The target is the aerobic class I fumarate hydratase, L(+)-tartrate dehydratase beta subunit.

Target sequence, possibly a single domain: MQKRITTPLTNECIEDLKAGDSVLLTGYIYTARDAAHKRLVELIEKGEELPFDINGQIIYYVGPTPAKEGMPIGSAGPTTSYRMDPYTPTLLEKGLKGMIGKGKRSLEVVESMKKNRAVYFAAIGGAAALTAKCVKESELVAYEDLGAEAIRKLYVEDLPLIVVIDAEGNNYYEIGQQEYKNSIK

Starting nanobody, numbered sequentially along the chain: QVQLQESGGGLVQAGGSLRLSCAASGSISRIIVYGWYRQAPGKEREQVAGIFRNGFTFYADSVKGRFTISRDNDTVYLQMNSLKPEDTAVYYCAALDLKSLEPNGEYGYWGQGTQVTVSS

Modelled complex:
């Protein structure tokens, strides 16, 4: 199914997203990779405030390159999502509702997504350059010392995504393979 | 396993139209997204349009309202209207299958390309 969504993700929106759905995202998202995730979790473990309101937000697992003149950011490509798995349940407990990345998620992350009602997306459009062209604004939020892996708030328009794991824990990699098997005589 | 072959490129005057075709063959039942990309000399390759398996489409800002991607069984089309000199490029058909989605979401299959030249 085709859907247009925005952030923050509402409970109604999340419950309507099913594995395999095609999505165009317009709105604010945040970037963070494993080093930034570790710092966020450390703050949570100490009971300290996060550098942004995480409720209903989407984290995109990218470290964009420096912007070319006339562009909000340079090329941005995702890193392998499993690197964020150790930190992800803690962030979902704090209200994170969406994640954009590549690769599979651990069983622990999927169970946390079901409990906390969260969604995992894959970004479509093979090169970081297309993703960067969907990005209209970029703002440094935290951890400037991490350089390209600093937390940035991005405004995106019509970012093409596929729902890989929905809030029920259904996994499109598995569902899609089964659909293919069922289509073979 | 998936083969893509573009056709329909050529020379056209500004303001004109062209229709590109991409014939797909092989294990095409697994394709979840088709895309059209272009690359001008000295420029990075950029996606201009995409079509999901279920028919939903998306476009780059630079071509919205002028280009239309469509699909009929094993053929993907790009209708290009109101062409401009800056649309001059080699146009590539690309396909993303389910097997490629898991590692990175990048298109796994590419055609050889077809030249589009828009003269002033």
């Amino acid at each position: 199914m085709q859907k247009r969504i925005t952030t923050p993700l509402t409970n109604e929106c999340i419950e309507d997203l099913k594995a395999g759905d095609s999505v165009l995202l317009t709105g604010y998202i945040y970037t963070a990779r494993d080093a930034a995730h570790k710092r966020l979790v450390e703050l949570i473990e100490k009971g300290e405030e996060l550098p942004f309101d995480i409720n209903g937000q989407i984290i995109y697992y990218v470290g964009p390159t420096p912007a070319k003149e006339g562009m909000p950011i340079g090329s941005a490509g995702p890193t392998t999502s499993y690197r964020m798995d150790p930190y992800t349940p803690t962030l979902l407990e704090k209200g994170l509702k969406g994640m954009i990345g590549k690769g599979k998620r651990s069983l622990e992350v999927v169970e946390s997504m079901k409990k906390n009602r969260a969604v995992y997306f894959a970004a479509i459009g093979g090169a970081a350059a297309l993703t960067a062209k969907c990005v209209k604004e970029s703002e440094l939020v935290a951890y400037e010392d991490l350089g390209a892996e600093a937390i940035r708030k991005l405004y995106v328009e019509d970012l093409p995504l596929i729902v890989v794991i929905d809030a029920e824990g259904n996994n499109y990699y598995e569902i899609g393979q089964q659909e293919y098997k069922n289509s073979i005589k | 396993q998936v083969q893509l072959q573009e056709s329909g490129g050529g020379l056209v005057q500004a303001g004109g139209s062209l229709r590109l075709s991409c014939a797909a063959s092989g294990s095409i039942s697994r394709i979840i997204v088709y895309g059209w990309y272009r690359q001008a000399p000295g420029k990075e390759r950029e996606q201009v349009a995409g079509i999901f398996r279920n028919g939903f489409t998306f476009y780059a800002d630079s071509v919205k309202g002028r280009f239309t991607i469509s699909r009929d069984n094993d053929t993907v089309y790009l209708q290009m209207n109101s062409l401009k000199p800056e649309d001059t490029a080699v146009y590539y058909c690309a396909a993303l299958d389910l097997k490629s989605l898991e590692p990175n979401g990048e298109y796994g299959y590419w055609g050889q390309g077809t030249q589009v030249t828009v003269s002033s």

Everything said here about structures and binding outcomes comes from computational prediction, not from measurement.

## Trial 1: G105L

Swapping Gly105 in the binder's CDR3 for leucine gives a design that is predicted to bind worse. The glycine only grazes the target stretch from Ala123 to Gly126. Leucine presses against target Ala122, Ala123, Ile124 and Ile162, and its backbone hydrogen-bonds to that of target Gly125 and Gly126.

These local gains come with losses elsewhere. Binder Glu44 gives up its salt bridge to target Lys68, binder Gln47 leaves target Leu130, and binder Leu101 leaves target Ala122. Making room for a bulky side chain probably disturbs the fit of the wider interface. The starting design remains the current lead.

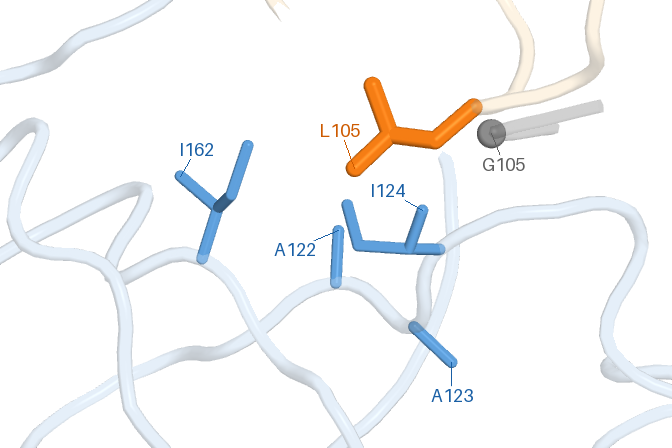
G105L, with the old residue in gray, the new side chain in orange, and target Ala122, Ala123, Ile124 and Ile162 in blue. The close-ups each come from a single predicted structure, whose polar contacts are dashed; the description keeps to bonds found in a majority of the models.

## Trial 2: E102D

With E102D in CDR3, the modelled interface deteriorates sharply. In the current lead, Glu102 forms a main-chain hydrogen bond with target Gly103 and lies against target Lys104 and Tyr173. The aspartate variant cannot be placed reliably on the target, so there are no new contacts to compare. Aspartate keeps the charge but is a methylene shorter, which suggests that reach matters here and charge alone is not enough. Glutamate stays.

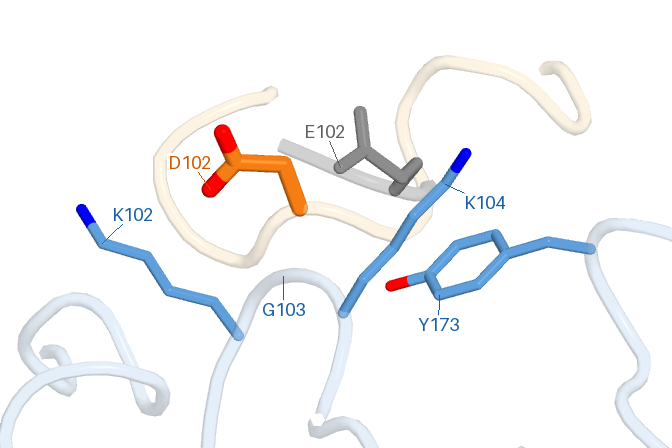
E102D beside target Lys102, Gly103, Lys104 and Tyr173.

## Trial 3: F52V

The CDR2 variant F52V is predicted to bind far worse and is dropped. Phe52 rests on target Ser22, Ile124 and Ile162, a largely nonpolar surface that suits an aromatic ring. With valine, the prediction finds no dependable binding arrangement. A short, branched side chain probably cannot span this patch, even though it is hydrophobic.

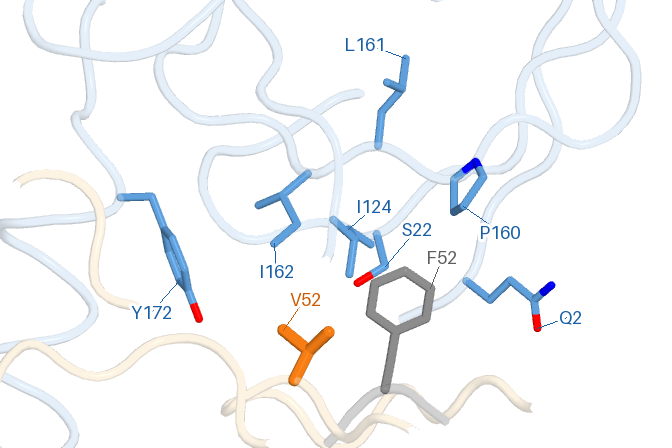
F52V among target residues including Ser22, Ile124, Pro160 and Ile162.

## Trial 4: N54D

When Asn54 in CDR2 becomes aspartate, the modelled interface improves. Asparagine only brushes target Met1, Gln2 and Ser22, whereas aspartate makes a hydrogen bond to Ser22 and a backbone hydrogen bond with Gln2. Elsewhere, binder Phe56 gains contact with target Lys3, and binder Glu106 eases away from target Gly126.

The old and new side chains are nearly the same size, so the likely benefit is chemical: a carboxylate is a stronger hydrogen-bond acceptor than an amide and a good partner for serine. The N54D design becomes the current lead.

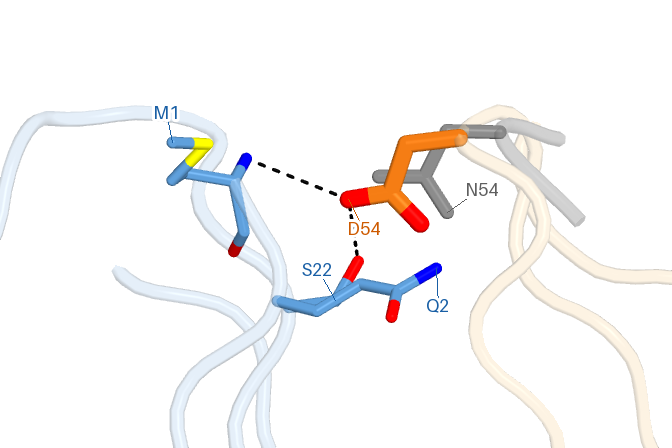
N54D with target Met1, Gln2 and Ser22.

## Trial 5: L101G

Removing a CDR3 side chain with L101G leaves predicted binding about the same. Leu101 sits against target Tyr172 and Tyr173, while glycine makes only glancing contact with target Lys104 and Gln177. However, binder Pro103 now settles onto target Gly103 and forms a main-chain hydrogen bond with it. A more flexible loop may recover through its backbone what it loses in hydrophobic contact. With no net gain, the current lead keeps leucine.

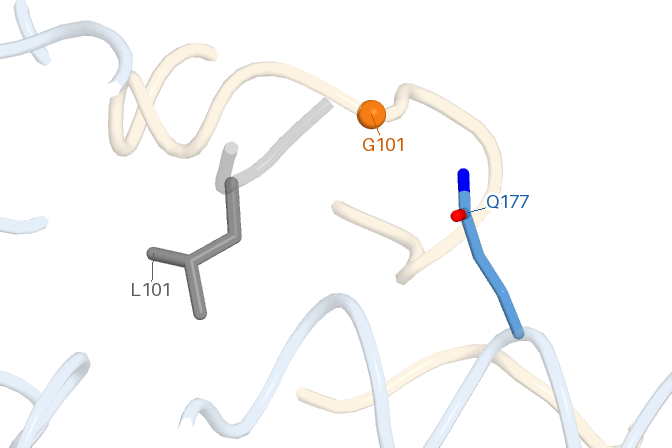
L101G near target Gln177, with the old binder superimposed on the new pose.

## Trial 6: D54Q

Replacing Asp54 with glutamine makes the modelled interface deteriorate. The hydrogen bonds to target Gln2 and Ser22 disappear, and glutamine merely skims Ser22. Binder Phe56 picks up target Arg4, but binder Arg30 loses its contact with target Tyr180.

Both neutral amides, asparagine and glutamine, have now fared worse than aspartate. This points to a preference for a short, negatively charged acceptor, and Asp54 is retained.

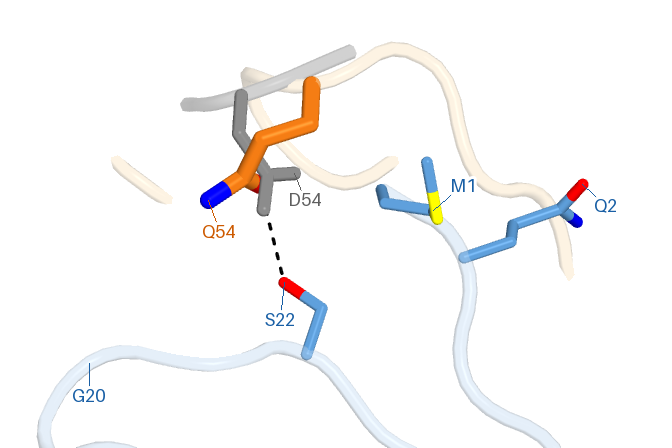
D54Q with target Met1, Gln2, Gly20 and Ser22.

## Trial 7: V33W

The design carrying V33W in CDR1 is predicted to bind much worse. Val33 makes a compact hydrophobic contact with target Ile124, which also supports binder Phe52. No trustworthy complex emerges with tryptophan, so the cause can only be inferred: the large indole probably does not fit a space already shared by these side chains. The current lead keeps valine.

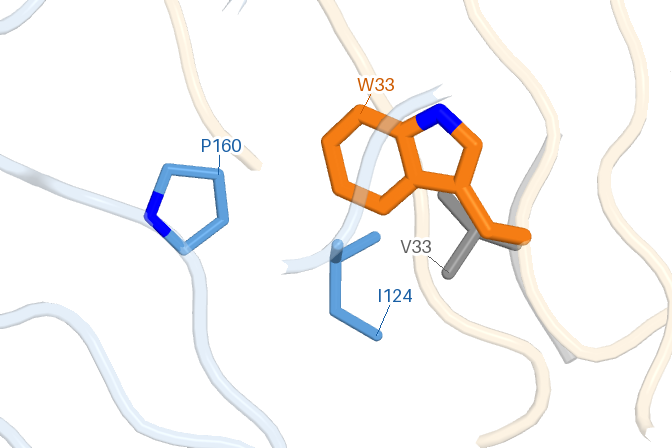
V33W next to target Ile124 and Pro160.

## Trial 8: F56W

Enlarging a CDR2 ring with F56W causes the modelled interface to deteriorate severely. Phe56 lies across target Gln2 and Lys3 and the strand residues Ser22, Val23 and Leu24. The position of the tryptophan variant on the target is too uncertain for its contacts to be read. A plausible explanation is that this site has a size limit, which the fused rings exceed. The swap is discarded.

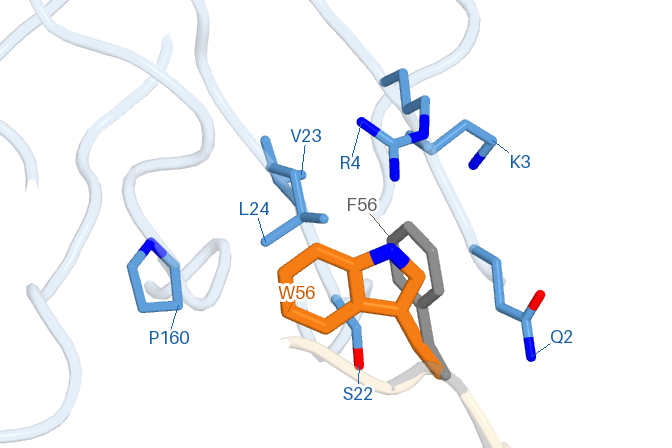
F56W laid onto the earlier design's pose, with target Gln2 to Arg4, Ser22 to Leu24, and Pro160.

## Trial 9: E102R

After the charge reversal E102R, the nanobody is predicted to bind far worse. Glutamate's backbone bond to target Gly103 and its contacts with target Lys104 and Tyr173 are gone, and arginine finds no consistent partner on the target.

Repulsion from target Lys104 is a reasonable inference, though charge cannot account for the earlier aspartate result. Taken together, the swaps suggest that this position needs both the charge and the length of glutamate, which stays in the current lead.

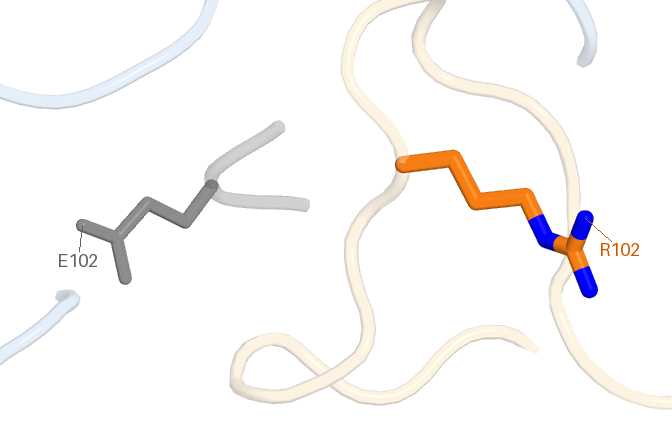
E102R, with the old binder superimposed on the new pose and no target residue near enough to draw.

## Trial 10: F56L

The modelled interface improves with F56L. Leucine keeps the contacts that phenylalanine makes with target Gln2, Ser22, Val23 and Leu24, and gives up the one with Lys3.

The contacts alone do not explain the gain. Still, leucine does better than phenylalanine, and phenylalanine much better than tryptophan, so a smaller hydrophobic side chain may sit more comfortably against this strand. Touching more residues is not always the same as fitting better. The current lead is now N54D/F56L.

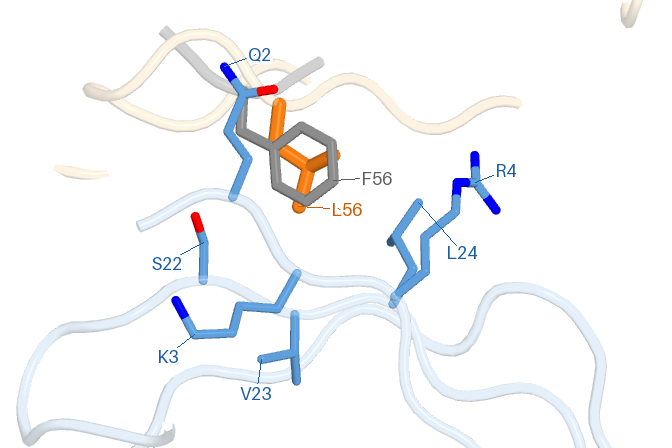
F56L against target Gln2 to Arg4 and Ser22 to Leu24.

## Trial 11: G55L

Putting leucine in place of Gly55 in CDR2 yields a design predicted to bind much worse. Glycine scarcely reaches target Gln2. Leucine contacts target Gln2, Ser22 and Leu24, and the binder shifts on the target. In the new position, binder Phe52 reaches target Leu24, while binder Arg53 leans on target Gln2 and hydrogen-bonds to Ser22.

The cost falls on the neighbours: binder Asp54 loses its hydrogen bond to target Ser22, and binder Leu56 loses target Gln2 and Ser22. The added side chain appears to compete for a surface that the loop already uses well. Glycine is kept.

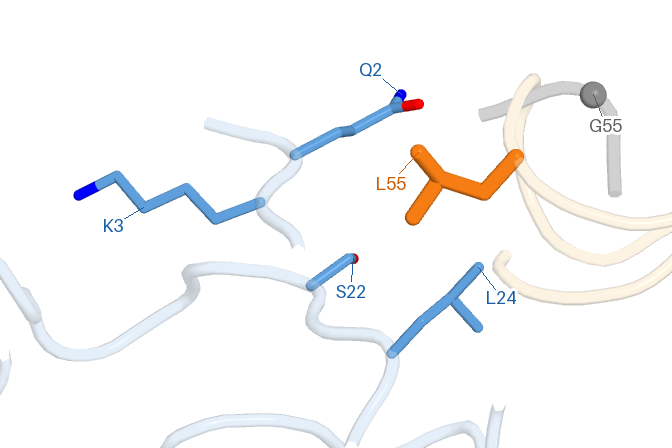
G55L with target Gln2, Lys3, Ser22 and Leu24, the old binder overlaid on the new pose.

## Trial 12: F52L

With F52L, the modelled interface deteriorates greatly. In the current lead, Phe52 touches target Ser22, Ile124 and Pro160. Leucine holds on to Ser22 and Ile124 but not Pro160, and binder Leu98 also loses contact with target Tyr173.

The penalty is larger than these modest changes would suggest. Since valine also fares badly, the broad, flat ring is probably needed to fill this site, and Phe52 stays. The same swap helps at position 56, so its value depends on the surroundings.

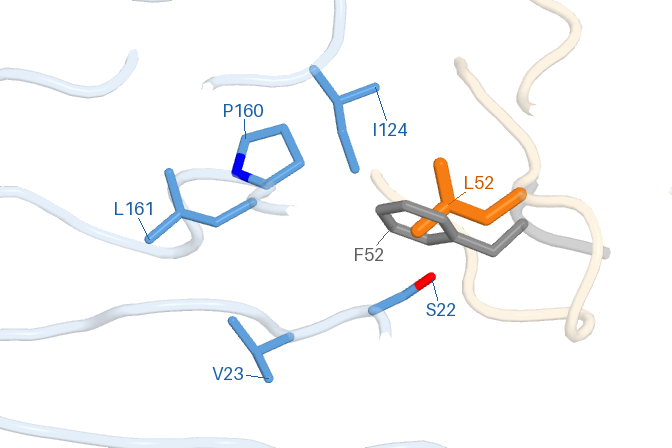
F52L with target Ser22, Val23, Ile124, Pro160 and Leu161.

## Trial 13: P103E

The CDR3 variant P103E is predicted to bind better. Proline and glutamate alike make only marginal contact with target Lys102, and the one change elsewhere is that binder Leu98 loses target Gln177.

These contacts do not account for the improvement. Glutamate might benefit from long-range attraction to the target's lysines, or removing proline might relax the loop, but both ideas are conjecture. The swap is carried forward, making N54D/F56L/P103E the current lead.

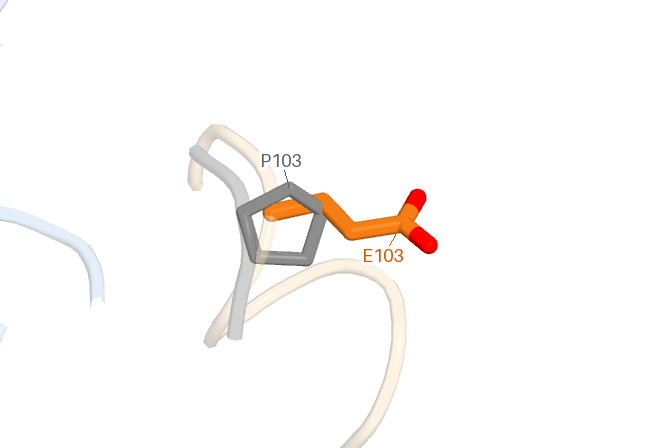
P103E, with no target residue close enough to be shown.

## Trial 14: G105A

Predicted binding is essentially unchanged by G105A. In the current lead, Gly105 already forms main-chain hydrogen bonds with target Gly125 and Gly126, and alanine preserves them. Binder Leu98 also regains target Gln177. Set beside the leucine result, this suggests that there is room for a methyl group, while a bulky side chain carries a cost. The current lead keeps glycine.

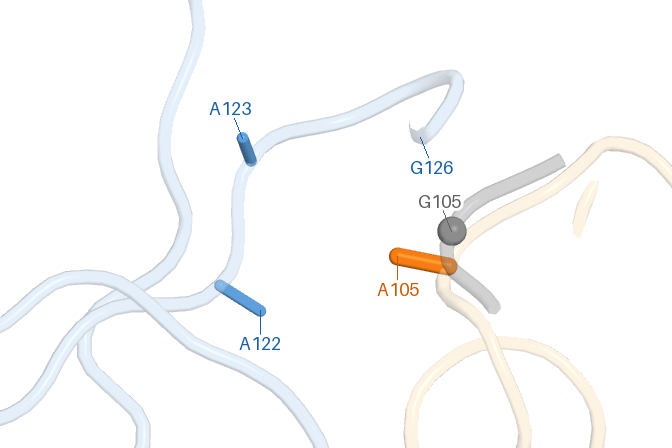
G105A near target Ala122, Ala123 and Gly126.

## Trial 15: E106S

The modelled interface neither improves nor deteriorates appreciably with E106S in CDR3. Glutamate and serine both sit at the fringe of target Gly125 and Gly126. Unlike binder Glu102, this glutamate seems to contribute little through its charge or length. The swap is not adopted.

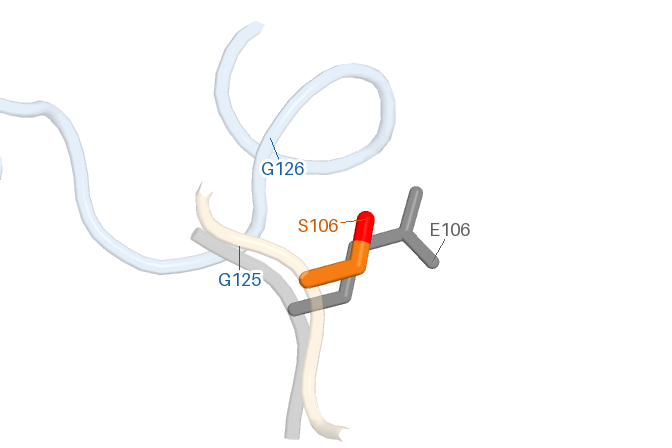
E106S beside target Gly125 and Gly126.

## The final design

The best design overall is N54D/F56L/P103E. It is predicted to bind far better than the starting nanobody, and its interface is modelled with confidence.

Final sequence: QVQLQESGGGLVQAGGSLRLSCAASGSISRIIVYGWYRQAPGKEREQVAGIFRDGLTFYADSVKGRFTISRDNDTVYLQMNSLKPEDTAVYYCAALDLKSLEENGEYGYWGQGTQVTVSS

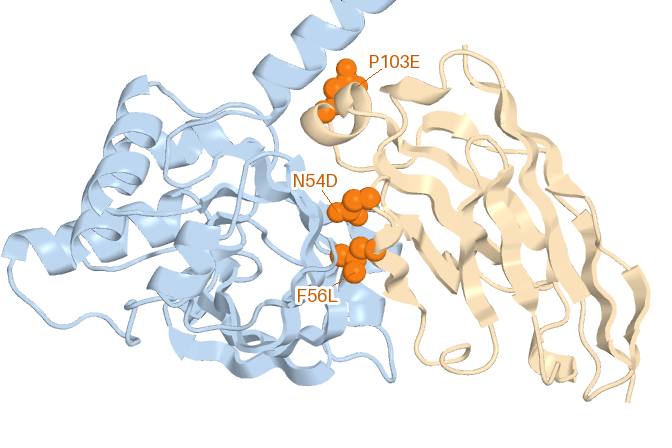
The whole final complex, with the target in pale blue, the binder in pale orange and the N54D/F56L/P103E side chains as orange spheres.

## What this target wants from a binder

The predictions favor a hydrophobic centre with closely matched side-chain sizes. Binder position 52 does best with phenylalanine, which in the final model covers target Ser22, Ile124 and Pro160 to Ile162. Beside it, compact Val33 meets target Ile124. Leucine is preferred to the aromatic residues tried at binder position 56, along the target strand from Ser22 to Leu24.

Around this centre, they favor particular acidic residues. Binder Asp54 hydrogen-bonds to target Ser22, and binder Glu102 pairs with the backbone of target Gly103 and, in the final model, forms a salt bridge with target Lys104. Glutamate is also preferred to proline at binder position 103, for unclear reasons. Position 105 is best kept small, as glycine or alanine, with its backbone bonded to target Gly125 and Gly126. Binder positions 101 and 106 tolerate the smaller residues tried.

The final model also has salt bridges from binder Glu44, Glu46, Asp61 and Lys64 to target Lys68, Lys133, Lys136 and Asp158, respectively, and packing by binder Arg30, Phe58, Leu98 and Tyr107. No trial swaps these residues, so their importance is untested.

The predictions disfavor tryptophan at binder positions 33 and 56, leucine in place of Gly55 or Gly105, aliphatic replacements for Phe52, neutral amides at position 54, and shortening Glu102 or reversing its charge. New contacts are worth pursuing only when they outweigh what they displace.